Biochemist: The target is an integrase from Clostridium: MPIVIGKEKDDDDRLYVTFNYTHDRVERIKRIEGHKWNAIKKHWSIPNNREAIDKIVLTFYDEEVMLDASLI

The starting binder is a nanobody, numbered sequentially along its chain: QVQLQESGGGLVQAGGSLKLSCTASGLTISDYNMGWFRQIARKKREFVASIFNFLGRTNYLDSVKGRFIISRDDAKNTLYLQMNSLKPEDTAVYYCAAQGEYILSPRVESFAYWGQGTQVTVSS

In silico complex, binder last:
């Protein structure tokens, strides 16, 4: 199952990041500066900027990373 | 019908330069992530460079960083690869390729559309 990045509803400065849980994926998402766990929506979020997106692509280099339609 | 057509390949001496072009029809390159791949005889195609629609991101194979520059001209629907300081190991068939904008992966299997390739030969 891929890593999916989409627009955080009601917060233009954040992107959500979703994936099926593995310990490794959680350790990797934590490498993103500004990562947060959204306990209400039950997903990870990262800053909506080039640096965070670049880090996602580099950190998950061996996985499929996809954009949700909300970002298009 | 989608077609990607490469041009600009040829024979060049080591240290020289070439500029490859890829003209697209049946798709608008500004709606796709575009890339260049190369294949040395009897080996797997390897990633060379990409330009992603999302945030205009470019990525390069480490061995070509600083020597190759990917760019595109949306008005001409054409992708380019400027290849400088060419080395004999750059000898390969170079392919233009496209993937959907929803994908952020430079992996070969993520690209759906391919050109026929253009030969680049670098002599010492």
């Amino acid at each position: 199952m891929p890593i999916v990045i989409g627009k955080e509803k009601d917060d233009d400065d954040r992107l959500y990041v979703t994936f099926n849980y593995t310990h490794d994926r959680v350790e990797r998402i934590k490498r993103i500066e500004g990562h947060k766990w959204n306990a209400i929506k039950k997903h990870w979020s990262i800053p909506n900027n080039r640096e965070a997106i670049d880090k996602i692509v580099l950190t998950f280099y061996d996985e499929e990373v996809m954009l949700d339609a909300s970002l298009i | 019908q989608v077609q990607l057509q490469e041009s600009g390949g040829g024979l060049v001496q080591a240290g020289g330069s070439l500029k490859l072009s890829c003209t697209a029809s049946g798709l608008t390159i500004s709606d796709y992530n575009m890339g260049w791949f190369r294949q040395i005889a009897r080996k797997k195609r390897e990633f060379v460079a990409s330009i992603f629609n999302f945030l205009g991101r470019t990525n390069y194979l480490d061995s070509v960083k600083g020597r190759f520059i990917i760019s595109r001209d949306d008005a001409k629907n054409t992708l380019y690869l400027q290849m400088n300081s060419l080395k004999p190991e750059d000898t390969a068939v170079y392919y233009c390729a496209a993937q959907g904008e929803y994908i952020l992966s430079p992996r070969v299997e993520s690209f759906a559309y391919w050109g026929q390739g253009t030969q680049v030969t670098v002599s010492s």

Structural biologist: All structures and outcomes here are computed, not measured, and real binding may differ.

Biochemist: The first candidate changes the binder's CDR2 loop: F to I at position 54 and L to T at position 55, neither with reliable starting contacts. Does that undermine binding?

Structural biologist: Yes, it is predicted to. Neither design has a dependable placement on the target, so contacts can't say why.

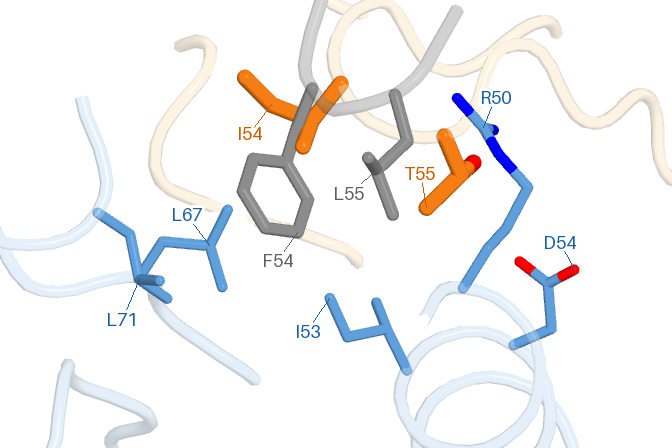
F to I at position 54 and L to T at position 55, with old side chains gray, new ones orange, and target R50, I53, D54, L67 and L71 blue. Dashes in these pictures mark polar contacts in a single prediction; the text follows the consensus of the predictions, so the two can differ.

Biochemist: Back on the starting design, are R to K at position 57 in CDR2 and L to F at position 104 in CDR3 likely to be harmful?

Structural biologist: Yes, the pair is predicted to hurt binding. The placement stays uncertain, and neither replacement can be singled out.

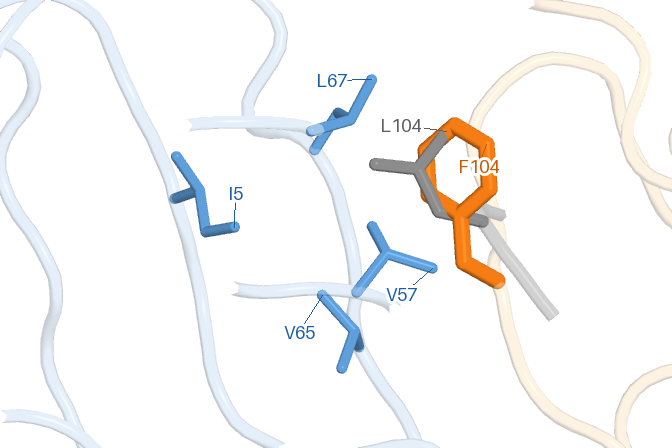
L to F at position 104, with target I5, V57, V65 and L67.

Biochemist: In what direction, if any, would G to D at position 56 in CDR2 and E to Y at position 101 in CDR3 move binding?

Structural biologist: Predicted binding stays about level, so neither is kept. Binder Y101 rests against target I72, while D56 finds no consistent partner.

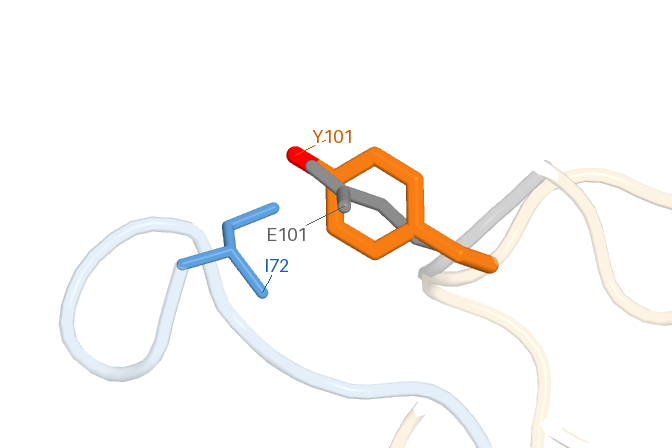
E to Y at position 101, with target I72.

Biochemist: What is the expected outcome of Y to I at position 102 with L to P at position 104, both in CDR3?

Structural biologist: Diminished binding is expected. Proline might restrict the loop, but there are no trustworthy contacts to support that.

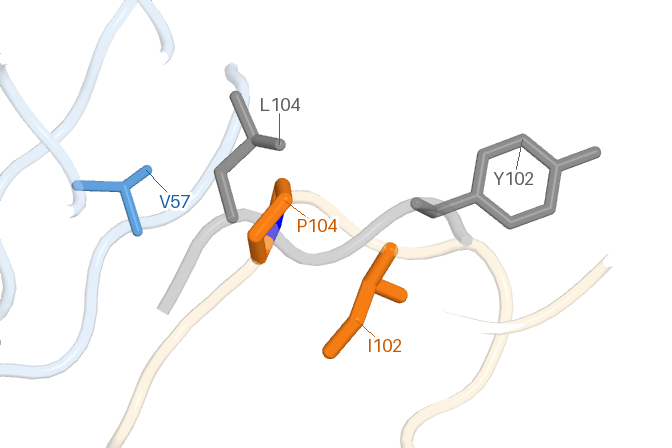
Y to I at position 102 and L to P at position 104, with target V57 and the old binder overlaid on the new pose.

Biochemist: Pick the word for L to R at position 104 alone: stronger or weaker?

Structural biologist: Weaker, by prediction. The placement is unresolved, though this position may prefer a hydrophobic side chain to a charge.

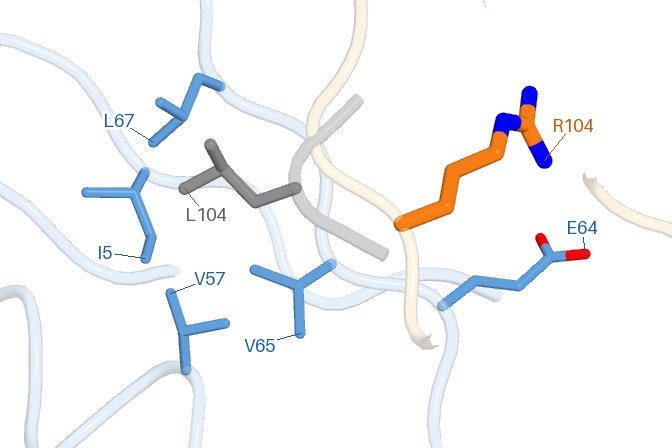
L to R at position 104, with target V57, E64, V65 and L67.

Biochemist: Would R to G at position 107, in CDR3, make binding weaker or stronger?

Structural biologist: Most likely weaker, the prediction says. Glycine could loosen the loop, but again no reliable contacts explain it.

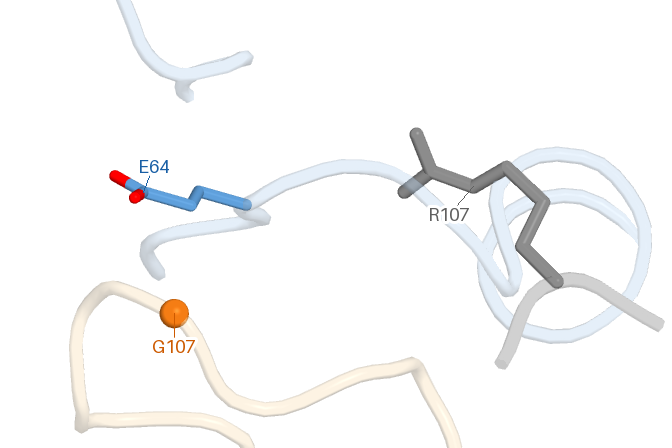
R to G at position 107, with target E64 and the old binder overlaid on the new pose.

Biochemist: So the working design is still the original, its contacts unknown. Does G to E at position 56 undermine it?

Structural biologist: No, predicted binding improves, and this becomes the working design, now with a defined placement. Binder E56 only grazes target R50. Opposite charges may help, but so faint a contact explains little, and aspartate here gave no gain when paired with another replacement.

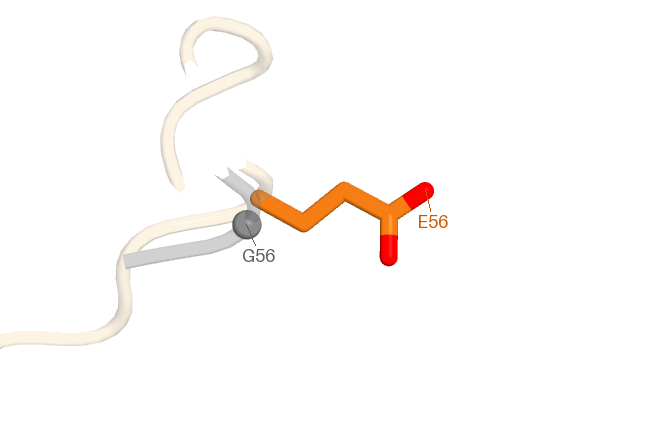
G to E at position 56, with no target residue near enough to draw.

Biochemist: Binder F54 now lies against target I53, L67 and L71. Is F to I at position 54 likely to be harmful?

Structural biologist: Yes, predicted binding falls sharply, and the placement becomes uncertain. That hydrophobic patch probably suits a broad aromatic ring better than a smaller, branched side chain.

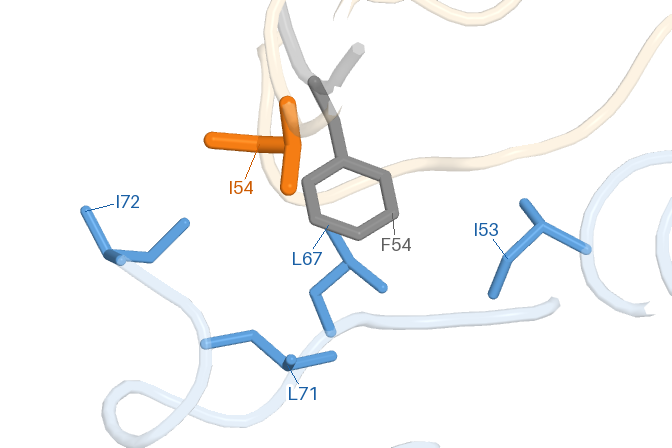
F to I at position 54, with target I53, L67, L71 and I72.

Biochemist: Binder L104 touches target V57, V65 and L67, and shares a backbone hydrogen bond with V65. Which way would L to P at position 104 move binding?

Structural biologist: Steeply downward in the prediction, with no settled placement. Proline lacks a backbone amide hydrogen and leucine's reach, so it could disrupt both bonding and packing.

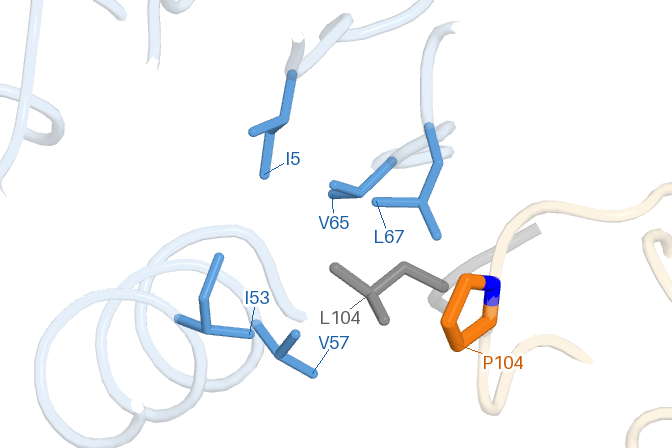
L to P at position 104, overlaid on the earlier pose, with target V57, V65 and L67.

Biochemist: Binder L55 leans on target R50 and I53, and its backbone hydrogen-bonds to R50. What is expected from L to E at position 55?

Structural biologist: Greatly diminished predicted binding, without dependable contacts. Despite the arginine nearby, glutamate probably cannot replace leucine's nonpolar packing.

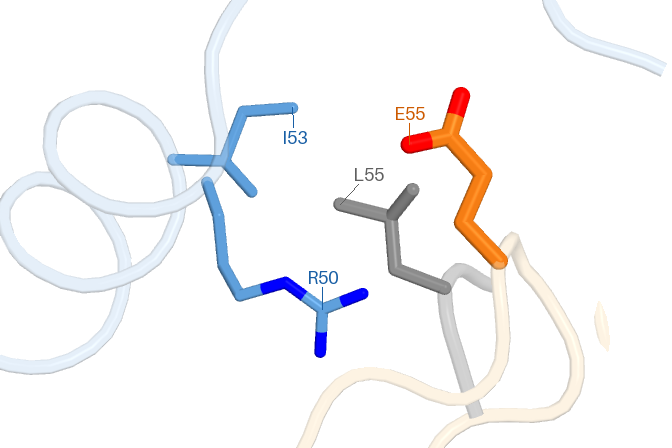
L to E at position 55, with target R50 and I53.

Biochemist: Binder S105 hydrogen-bonds to the backbone of target E63 and V65, while binder R107 touches E63. With S to M at position 105 and R to Y at position 107, is binding stronger or weaker?

Structural biologist: Neither; it is predicted to be about equal, so the working design stands. Methionine meets target V57, Y61 and V65, and tyrosine hydrogen-bonds to Y61's backbone. Elsewhere, contacts with target L15 and I53 are gained and some with L67 and I72 lost, perhaps balancing out.

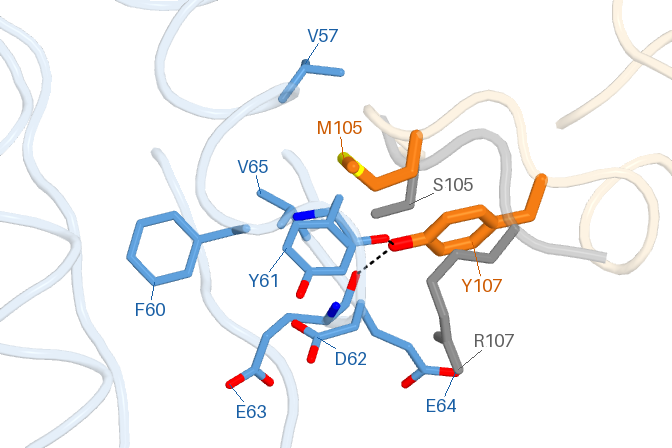
S to M at position 105 and R to Y at position 107, with target V57, Y61, E63 and V65.

Biochemist: Take that same serine. Would S to N at position 105 weaken or strengthen binding?

Structural biologist: Probably neither; the predictions are roughly equal, and it isn't kept. Asparagine bonds to the same two backbones and touches target V65, apparently doing serine's job.

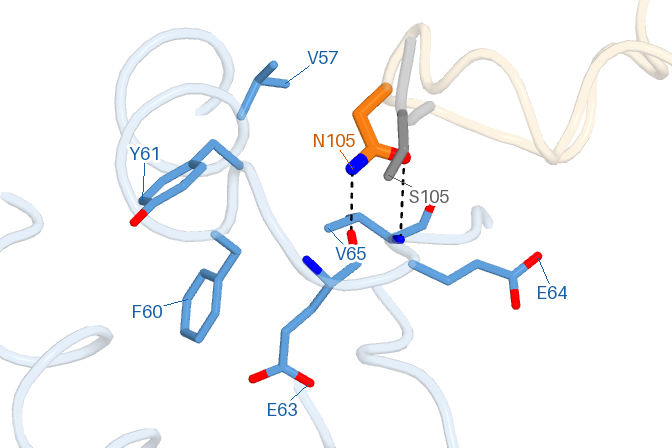
S to N at position 105, with target E63, E64 and V65.

Biochemist: Binder L104 still sits among target V57, V65 and L67. Does L to N at position 104 undermine the working design?

Structural biologist: Yes, severely in the prediction, leaving no reliable placement. Asparagine is near leucine's size and retains the backbone amide hydrogen, which suggests hydrophobic character itself matters here.

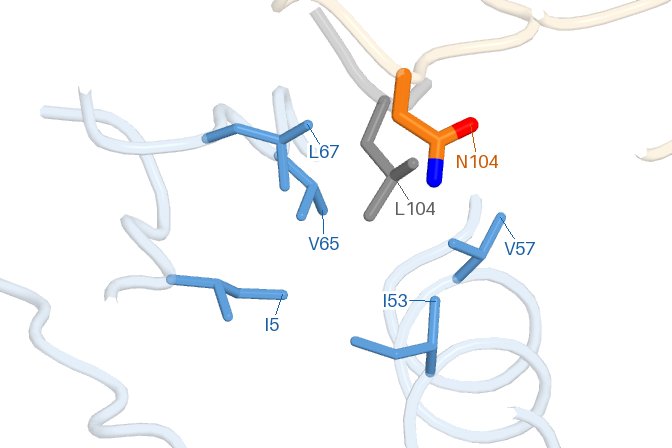
L to N at position 104, overlaid on the earlier pose, with target V57, V65 and L67.

Biochemist: Are L to I at position 55 and L to F at position 104 likely to be harmful? The first leucine touches target R50 and I53, the second that same hydrophobic trio.

Structural biologist: Yes, a large loss is predicted, and the contacts become uncertain. Both replacements are hydrophobic, so shape probably matters too, though either could be responsible.

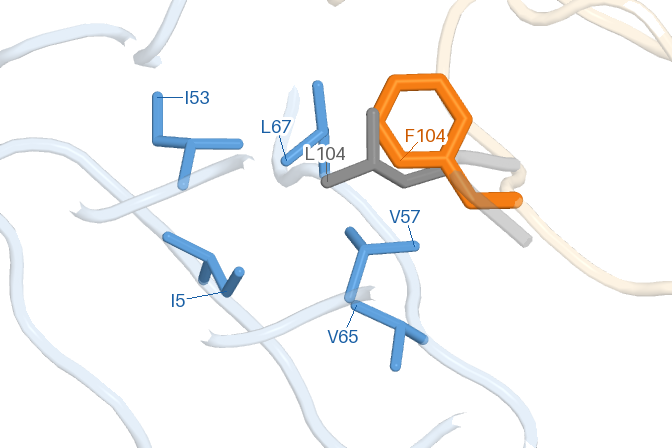
L to F at position 104, with target I53, V57, V65 and L67.

Biochemist: In CDR3, Y102 shares a backbone hydrogen bond with target L67 and touches A69 and I72, while binder P106 just brushes target V57. Where would Y to L at position 102 with P to F at position 106 move binding?

Structural biologist: Far upward, by prediction, and both join the working design. Leucine keeps tyrosine's contacts and adds packing against target L67; phenylalanine covers target V57 and Y61. Among other shifts, binder I103 and S110 engage target E64, while binder L104 loses target V57 and binder S105 its bond to target E63. Fuller hydrophobic coverage is the likely reason, but neither replacement can take the credit alone.

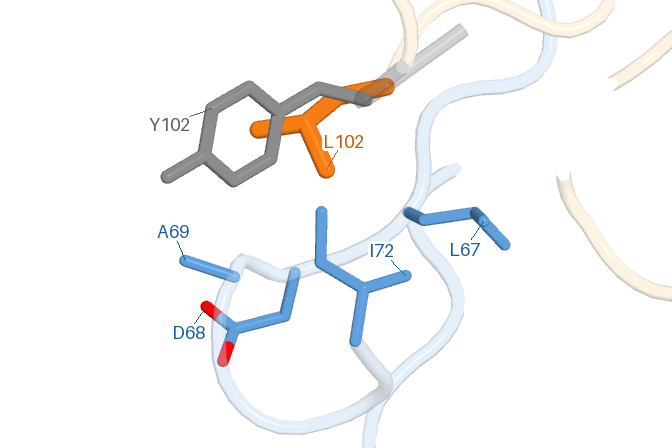
Y to L at position 102, with target L67, D68, A69 and I72.

Biochemist: Now binder F52, in CDR2, skims target V57, and binder S105 rests on target E64. What is the expected outcome of F to L at position 52 with S to F at position 105?

Structural biologist: Much poorer binding is expected, with no secure placement. A ring at 105 might crowd the interface, or shrinking 52 might remove support; this candidate can't separate them.

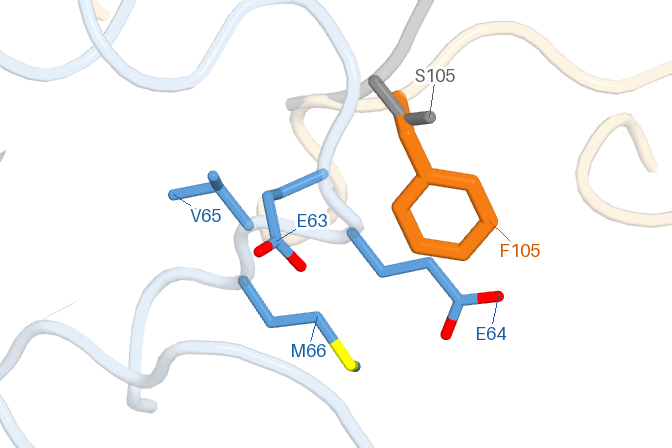
S to F at position 105, with target E63, E64, V65 and M66.

Biochemist: Binder R57 touches target D54 and V57, forming a salt bridge with D54. For R to S at position 57, stronger or weaker?

Structural biologist: Stronger, as predicted, and it is carried forward. Serine has no lasting target contact, but binder F52 and L104 now press on target V57. Binder F54 trades target I53 for I72, and binder L55 stops packing against target R50. Removing the long arginine may let its hydrophobic neighbors settle, outweighing the salt bridge.

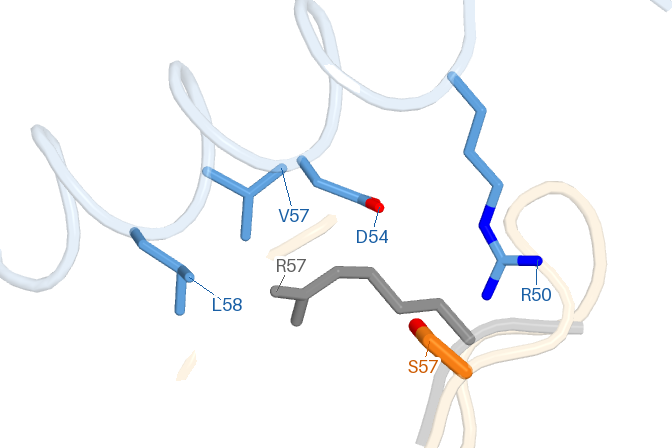
R to S at position 57, with target R50, D54, V57 and L58.

Biochemist: Binder F106 covers target V57 and Y61. Would F to Y at position 106 bind more weakly than the working design, or more strongly?

Structural biologist: Far more weakly, the prediction suggests. Tyrosine touches the same residues, so the contacts don't explain it. Burying its hydroxyl without a partner is one possible cost.

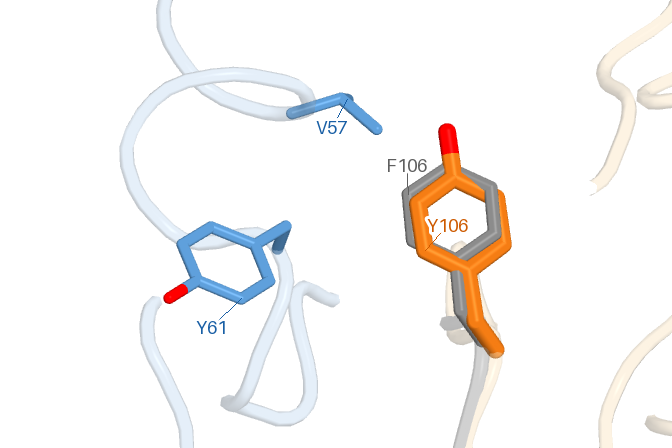
F to Y at position 106, with target V57 and Y61.

Biochemist: Binder L55 now rests on target I53. Does L to R at position 55 undermine what the working design does well?

Structural biologist: Yes, predicted binding drops heavily. Arginine keeps target I53 and adds hydrogen bonds to N48 and, through its backbone, R50, while binder F54 shifts from target I72 back to I53. Placing a charge against that nonpolar surface may cost more than the bonds return, as glutamate's result also suggests.

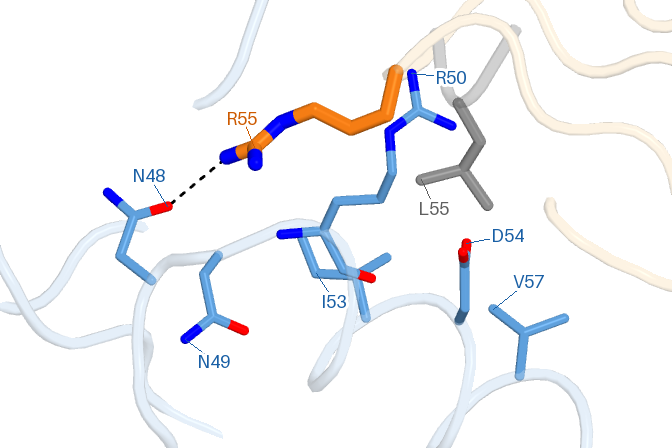
L to R at position 55, with target N48, R50 and I53.

Biochemist: Which design comes out best overall?

Structural biologist: The one combining G to E at position 56, R to S at position 57, Y to L at position 102 and P to F at position 106. It is predicted to bind far better than the start, with a confidently modelled interface.

Its sequence is: QVQLQESGGGLVQAGGSLKLSCTASGLTISDYNMGWFRQIARKKREFVASIFNFLESTNYLDSVKGRFIISRDDAKNTLYLQMNSLKPEDTAVYYCAAQGELILSFRVESFAYWGQGTQVTVSS

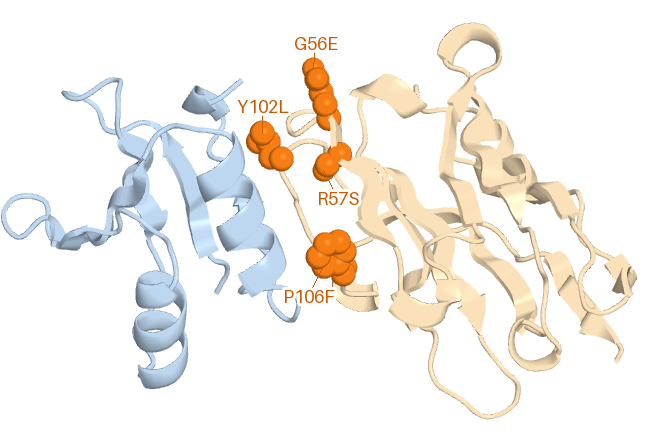
The final complex, with the target pale blue, the binder pale orange, and side chains that differ from the start as orange spheres.

Biochemist: What does this target want from a binder?

Structural biologist: The predictions favor backbone pairing surrounded by well-fitted hydrophobic side chains. In CDR3, leucines at 102 and 104 hydrogen-bond to the target strand at L67 and V65, and pack there and against V57, A69 and I72. Phenylalanine at 106 covers target V57 and Y61, and binder S110 hydrogen-bonds to target E64.

In CDR2, they favor phenylalanine at 54 against target L67, L71 and I72, and leucine at 55 against target I53, with binder F52 meeting target V57. Glutamate at 56 and a small serine at 57 seem to help indirectly.

Binder position 105 tolerated asparagine in an earlier design. The predictions argue against charges at 55, proline or polar residues at 104, isoleucine at 54 and tyrosine at 106, and against assuming that an extra hydrogen bond or salt bridge makes a better design.